Scientist: The target is a glutaredoxin domain-containing protein from Geminigeraceae, and its site is a patch of loops and adjoining helices. The target sequence is: MLPTIRMALKSDLGFVPSGFGLAKFDFSSRVPSMALRSSKKSGLLACQASAEDLAQKMIKSNKVMVFSKSYCPFCNKAKSTLDGLGVKYEAMELDKRADGSDIQDYMLSLTGARSVPRVFVGGKFVGGGDDVVAKAKSGELQAMLKQAGAM

The starting design, a 91-residue minibinder, is: PHLSPKDEVLVKQRVDMLESLLDEKGIKYSDGFYMQAHMRFAQNVELVKQEDGMTKLVTDLFKENGITISEDLIKEIVKSLVDWWKKKNGQ

The predicted pose of the binder on its target:
Amino acid sequence: MLPTIRMALKSDLGFVPSGFGLAKFDFSSRVPSMALRSSKKSGLLACQASAEDLAQKMIKSNKVMVFSKSYCPFCNKAKSTLDGLGVKYEAMELDKRADGSDIQDYMLSLTGARSVPRVFVGGKFVGGGDDVVAKAKSGELQAMLKQAGAM
Amino acid sequence: PHLSPKDEVLVKQRVDMLESLLDEKGIKYSDGFYMQAHMRFAQNVELVKQEDGMTKLVTDLFKENGITISEDLIKEIVKSLVDWWKKKNGQ
């Protein structure tokens, strides 16, 4: 009973308890990393959005998504660049969330760095603040925004 | 070092911003950089609260780790962090 679900953890392929809770499929829940410790009392619903599932949902559901911290000057730079293009974006302030660190850990695995900002357009990673500025200067950001229907 | 909760938050925010700066500039740093920076700031929290002190701490830390970033950029980031902190804590 109980395996391994946890281990798949660090595998690049991820594990795949594929389906097996799916009977309920219902909720994303936070399983990973620390969970190595003890998530066993769940027999219950275990149906909680994991930081990974939440981040994926935000990236997919929003034409422009910014993972941010409220005190971060680089985040403000990215936001100002988007504002200057007249583009609306969704921002999640990780410093104000209990799961913020878990989301940053997922950003590390997804993008190669856990730092903010992490900016996505049309589900594709754009980069940090300097990347957003550079792509706006080159026109690449505008092309991505148009393709995503955000401009 | 026994930091107040407020000072613990300050130190963490400062180190997080250093990592963001290095990542923004594509500059690699060792796996141990976060812990080293955190310890350095925690041991010097009064300097961390002041622009000049913070600039010196960051400059020394970068030099010790072979990180080359212009002093002007360091000062700019430090000033932004210190100004933000004062605004949030001066209310």

How do they meet?

Colleague: Mostly through binder helix 1. Its Q13, D16 and M17 touch target Y71, while its S20, L21 and E24 lie against target F74. From helix 4, binder W84 reaches target Y71, and binder I77 reaches target F74. All structures and outcomes here are computed, with no experimental confirmation. Each trial is compared with the baseline, the best design so far.

Scientist: What does D16V/D23E do?

Colleague: It is predicted to weaken binding greatly. Binder D16 forms a salt bridge with target K69 and a hydrogen bond to target Y71, neither of which valine's side chain can make. Binder D23 hydrogen-bonds to target S115, and glutamate may overreach. The variant has no reliable placement, so its contacts are unknown.

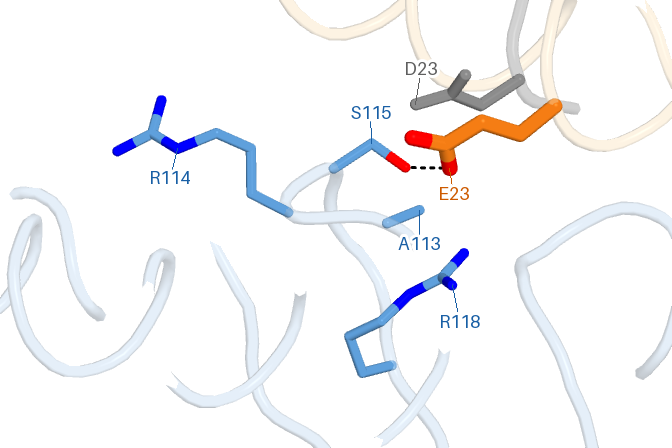
D23E is shown near target R114 and S115, with the old side chain gray, the new one orange and target residues blue. Only one of the repeated predictions is pictured each time, with dashes for its possible hydrogen bonds; the discussion ignores those that don't recur across predictions.

Scientist: And L21M/D23E/E24V?

Colleague: That is computed to be highly unfavorable, with no dependable pose. Besides lengthening binder D23, it changes binder L21 and E24 against target F74. E24 also hydrogen-bonds to the backbone of target G129 and D130, which valine's side chain cannot do.

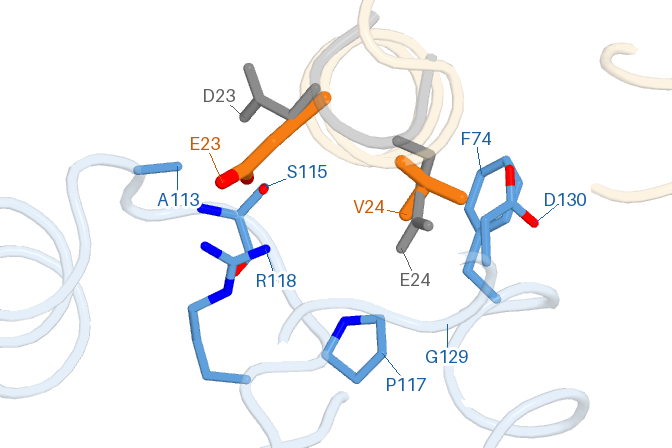
E24V and D23E are overlaid on the baseline pose near target F74, S115 and G129.

Scientist: What about Q13S/S20T/E24G?

Colleague: It is expected to hurt badly, and the pose is uncertain. Serine shortens the binder side chain against target Y71, threonine adds a branch where binder S20 hydrogen-bonds to the target V116 backbone, and glycine removes the glutamate side chain. Any of these could contribute.

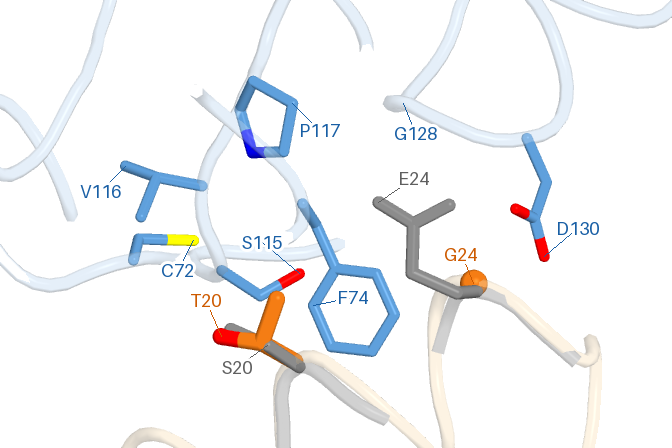
E24G and S20T are overlaid on the baseline pose near target F74, V116 and D130.

Scientist: How does Q13W/E24T fare?

Colleague: It is predicted to weaken binding. Tryptophan could in principle stack on target Y71, but no trustworthy pose supports that. Threonine is probably too short to replace binder E24 at the target backbone.

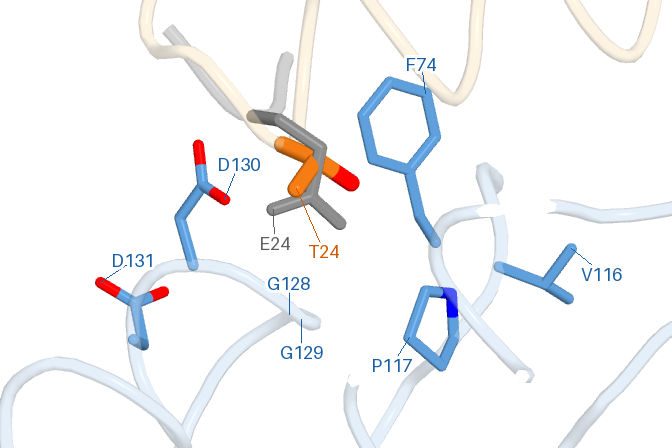
E24T is overlaid on the baseline pose near target F74, G129 and D130.

Scientist: What comes of D16S/L21P/I77M?

Colleague: These replacements are expected to hurt greatly, and the variant's placement is unclear. Serine lacks the charge that pairs binder D16 with target K69. Proline may distort helix 1 where binder L21 meets target F74, and methionine puts a more flexible side chain on helix 4 beside the same ring. Their effects cannot be separated.

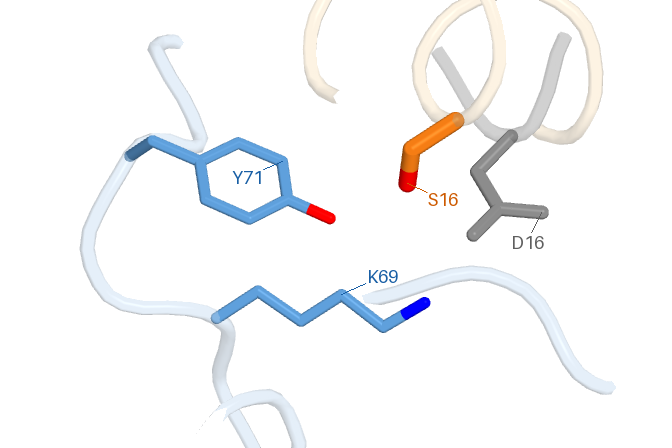
D16S is shown with target K69 and Y71.

Scientist: And Q13N/R14A?

Colleague: This pair is computed to be unfavorable. Asparagine shortens the amide resting on target Y71, whereas binder R14 has no consistent target contact. With the placement unresolved, the cause stays open.

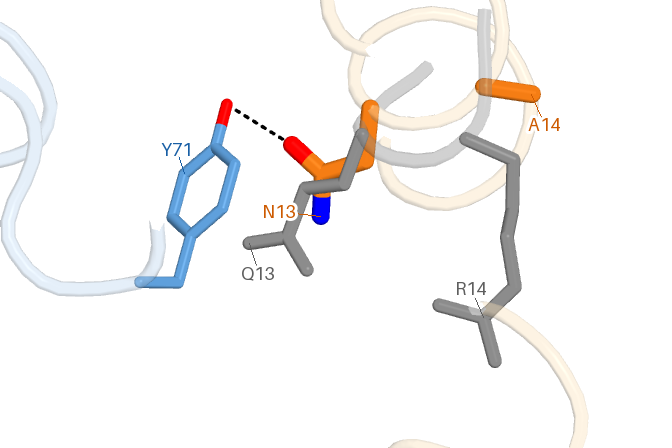
Q13N and R14A are shown with target Y71.

Scientist: What happens with Q13K/E24S?

Colleague: It is expected to hurt. No clear pose emerges, but lysine may bring positive charge near target K69, and serine probably falls short of the backbone that binder E24 reaches.

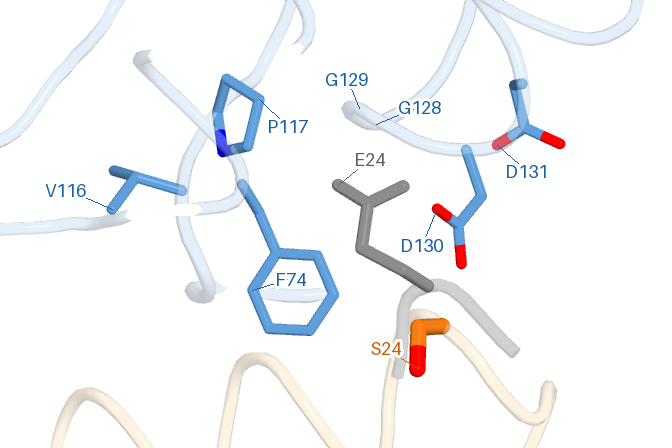
E24S is shown with target F74, G128, G129 and D130.

Scientist: What does D23Q do alone?

Colleague: It is predicted to weaken binding sharply, leaving no reliable pose. Binder D23 both rests against target S115 and hydrogen-bonds to it. Glutamine can also hydrogen-bond, so aspartate's shorter reach or its charge seems to matter.

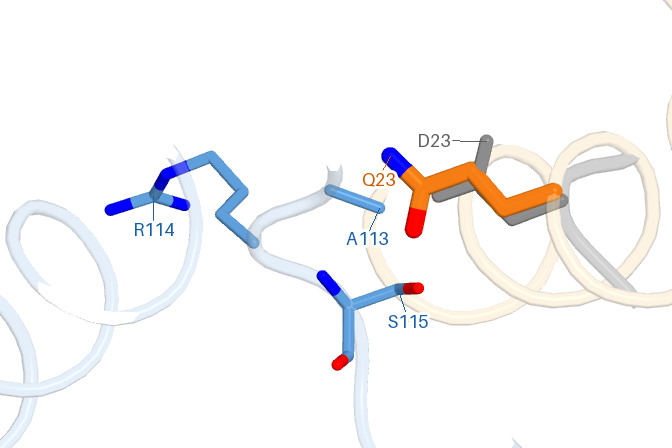
D23Q is overlaid on the baseline pose near target A113, R114 and S115.

Scientist: And M17F/E19P/D23N?

Colleague: The set is computed to be very unfavorable, and its contacts cannot be assigned. Phenylalanine adds bulk where binder M17 meets target Y71 and C72. Binder E19 only grazes target S115, but proline there may disrupt helix 1. Asparagine removes binder D23's charge.

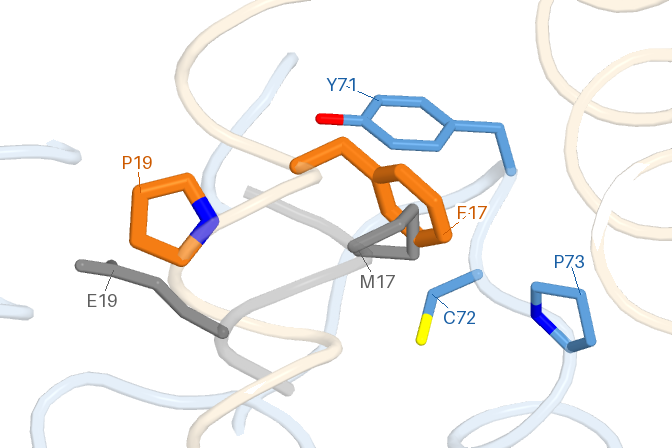
M17F and E19P are shown with target Y71, C72 and P73.

Scientist: What about L21P/K25Y?

Colleague: It is expected to hurt severely, with no settled pose. Proline replaces a leucine lying on target F74 and may kink the helix. Tyrosine cannot keep binder K25's salt bridge to target D130.

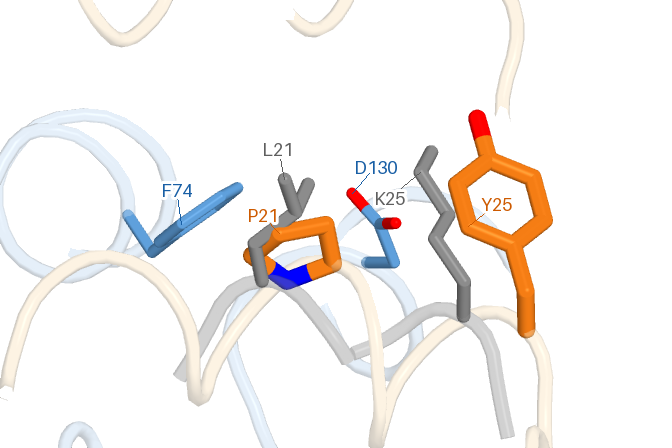
K25Y and L21P are overlaid on the baseline pose near target F74 and D130.

Scientist: And E24V by itself?

Colleague: This replacement is predicted to weaken binding greatly. The variant cannot be placed reliably, but the result suggests that binder E24's backbone hydrogen bonds and its fit against target F74, G128 and G129 outweigh repulsion from target D130.

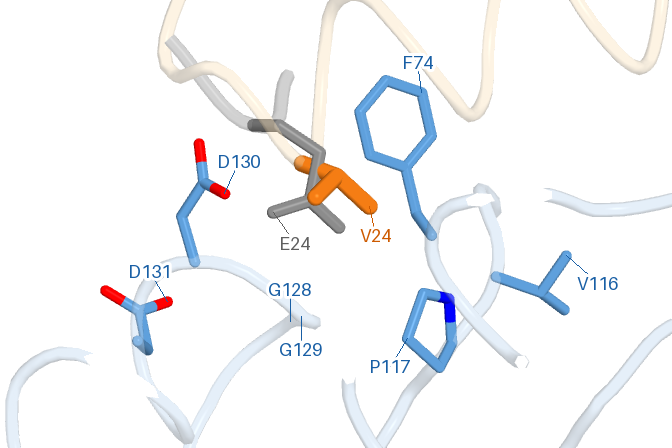
E24V is overlaid on the baseline pose near target F74, G128, G129 and D130.

Scientist: How does D16Q/E24K/I77L do?

Colleague: It is computed to be strongly unfavorable, with an uncertain pose. Lysine might complement target D130, but it cannot accept backbone hydrogen bonds as binder E24 can. Glutamine gives up the salt bridge to target K69, and leucine reshapes the side chain beside target F74.

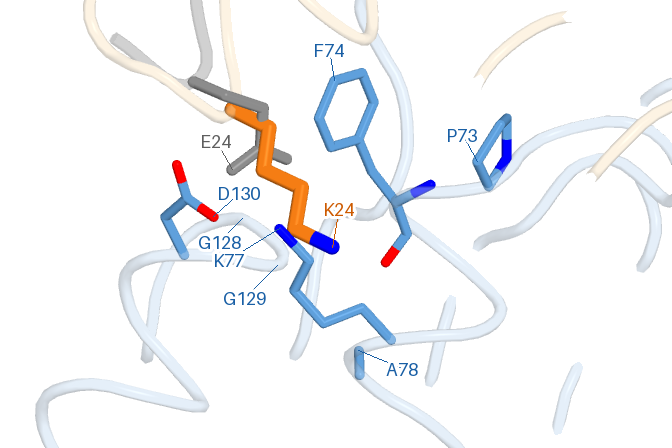
E24K is overlaid on the baseline pose near target F74, G129 and D130.

Scientist: And D23L/E24I/I77A?

Colleague: That is expected to hurt a great deal. The new contacts are unknown, but hydrocarbon side chains cannot supply the hydrogen bonds to target S115, G129 and D130, and alanine offers target F74 less surface.

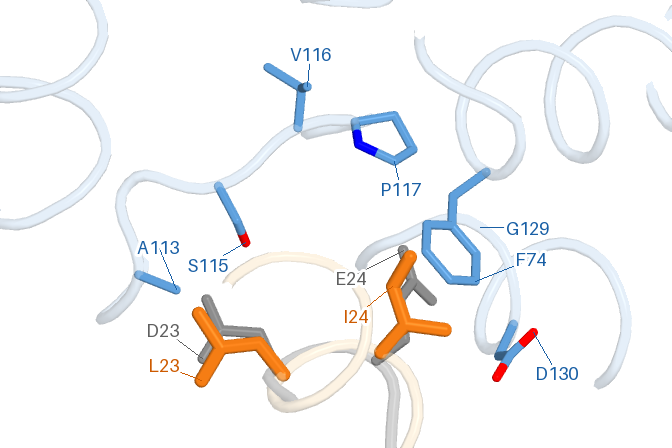
E24I and D23L are overlaid on the baseline pose near target F74, S115 and G129.

Scientist: What about E19D/L21V/E24D?

Colleague: It is predicted to weaken binding greatly, again without a dependable pose. Charges are preserved, but each side chain shortens, near target S115, F74 and G129 respectively. Reach may matter, as may the poorer helix-forming tendency of aspartate and valine.

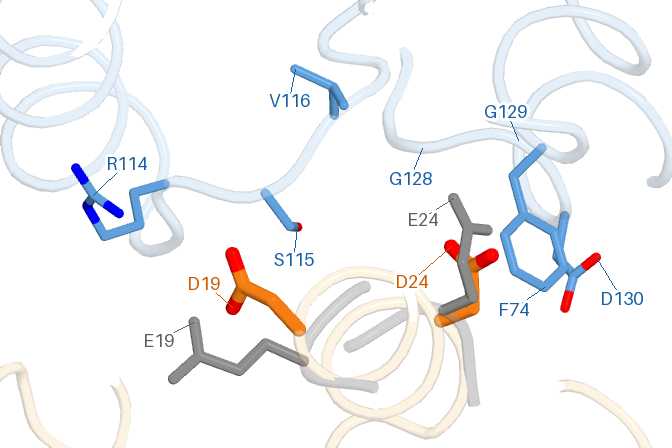
E24D and E19D are shown with target F74, R114, S115 and G129.

Scientist: What does I77N do?

Colleague: It is predicted to strengthen binding greatly, and becomes the baseline. Asparagine on binder helix 4 touches target F74, as isoleucine does, but the pose shifts. Binder L81 now lies against target Y71 and P73, and binder D16 gains packing on Y71. The benefit may come from this reseating more than from the amide itself.

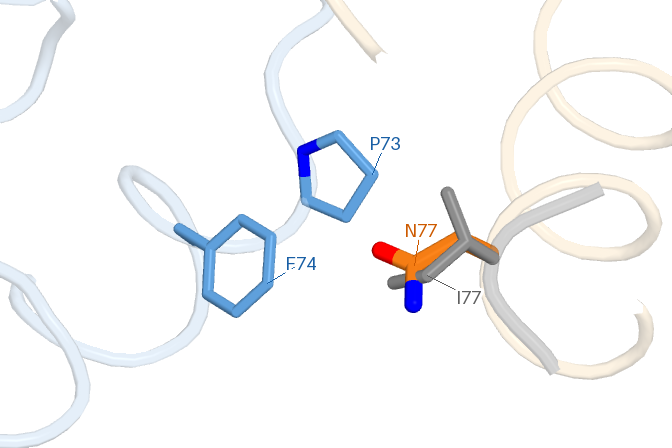
I77N is shown near target P73 and F74, with the two designs superimposed.

Scientist: And R14A/G32A/Q36E?

Colleague: The set is computed to be highly favorable and joins I77N in the baseline. None of these binder positions, in helices 1 and 2, touches the target consistently before or after. As the pose shifts, binder Q13 gains hydrogen bonds to target K69 and Y71. Binder D16 loses its hydrogen bond and packing with Y71 but gains a salt bridge to target R114, and binder K12 no longer sits near the like-charged K69. Alanine may steady helix 2, and the reduced positive charge may suit the site, but no replacement can be credited alone.

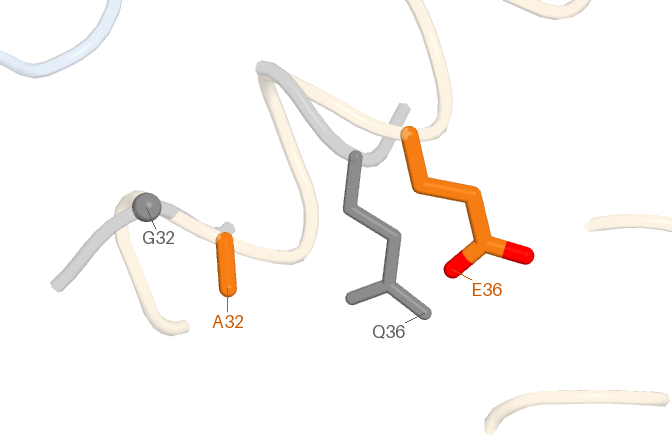
G32A and Q36E are shown with no target residue close enough to draw.

Scientist: What happens with K12N/Y29R?

Colleague: It is expected to help, and both replacements are carried forward. Neither binder position 12 in helix 1 nor 29 in a loop has a consistent target contact, before or after. The pose shifts, but the contacts do not explain the gain.

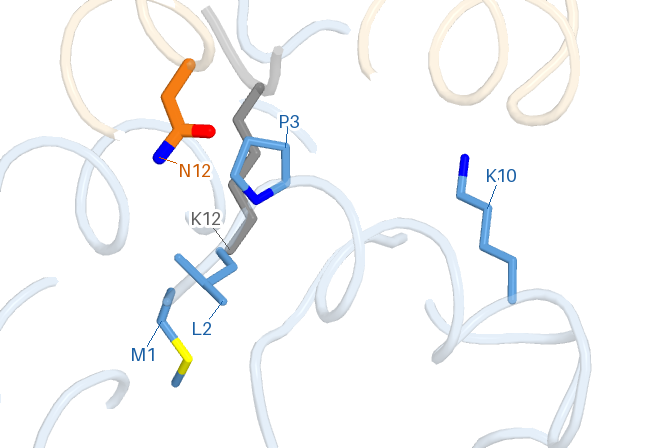
K12N is shown with target M1, L2, P3 and K10.

Scientist: And L21M/H38Y?

Colleague: It is computed to be about neutral, so the baseline stays. Methionine rests on target F74 as leucine does, and binder position 38 in helix 2 still has no consistent contact. A shifted pose brings binder S20, L73 and N77 against F74, without a clear benefit.

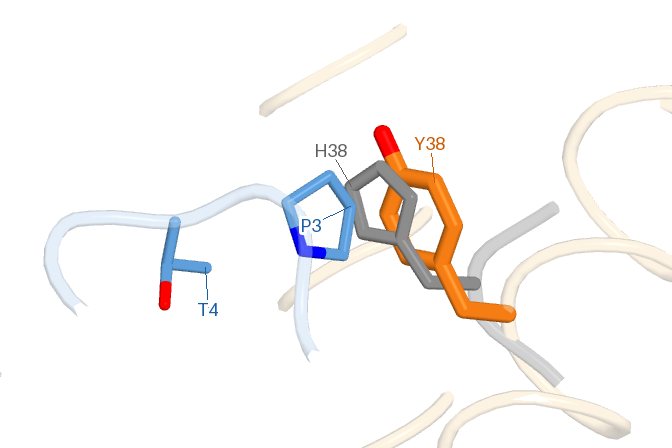
H38Y is shown with target P3 and T4.

Scientist: Which design is best overall?

Colleague: The one carrying K12N/R14A/Y29R/G32A/Q36E/I77N, which is predicted to bind far more strongly than the start, with a confidently modelled interface. Its sequence is: PHLSPKDEVLVNQAVDMLESLLDEKGIKRSDAFYMEAHMRFAQNVELVKQEDGMTKLVTDLFKENGITISEDLIKENVKSLVDWWKKKNGQ

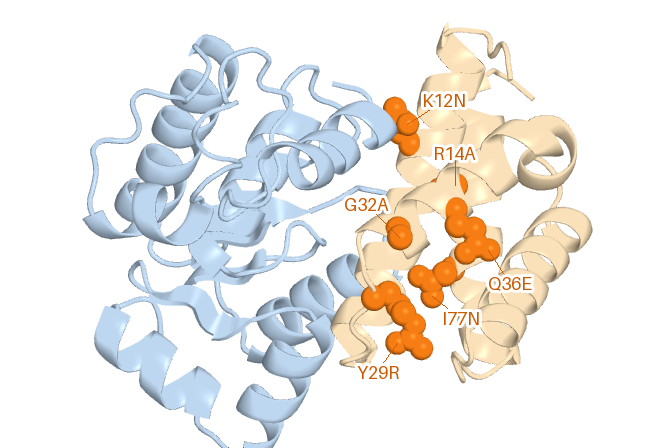
The final complex shows the target in pale blue and the binder in pale orange, with side chains that differ from the start as orange spheres.

Scientist: What does this target want from a binder?

Colleague: The predictions favor a helix with well-placed polar side chains. Clearest are a short acid at binder 23 for target S115 and a long acid at binder 24 for the backbone of target G129 and D130. In the final model, binder D16 pairs with target K69 and R114, binder E19 with R114, and binder K25 with D130, while binder Q13 hydrogen-bonds to K69 and Y71.

The target's rings take nonpolar partners: binder L21 on F74, where methionine seems tolerable, and binder L81 and W84 on Y71. At binder 77 the predictions favor asparagine over isoleucine, and it ends up against target P73 alongside binder E76 and S80. Positions outside the contact surface are also worth varying. The predictions argue against replacing binder D23 or E24 and, less directly, against removing binder D16's charge or putting proline within helix 1.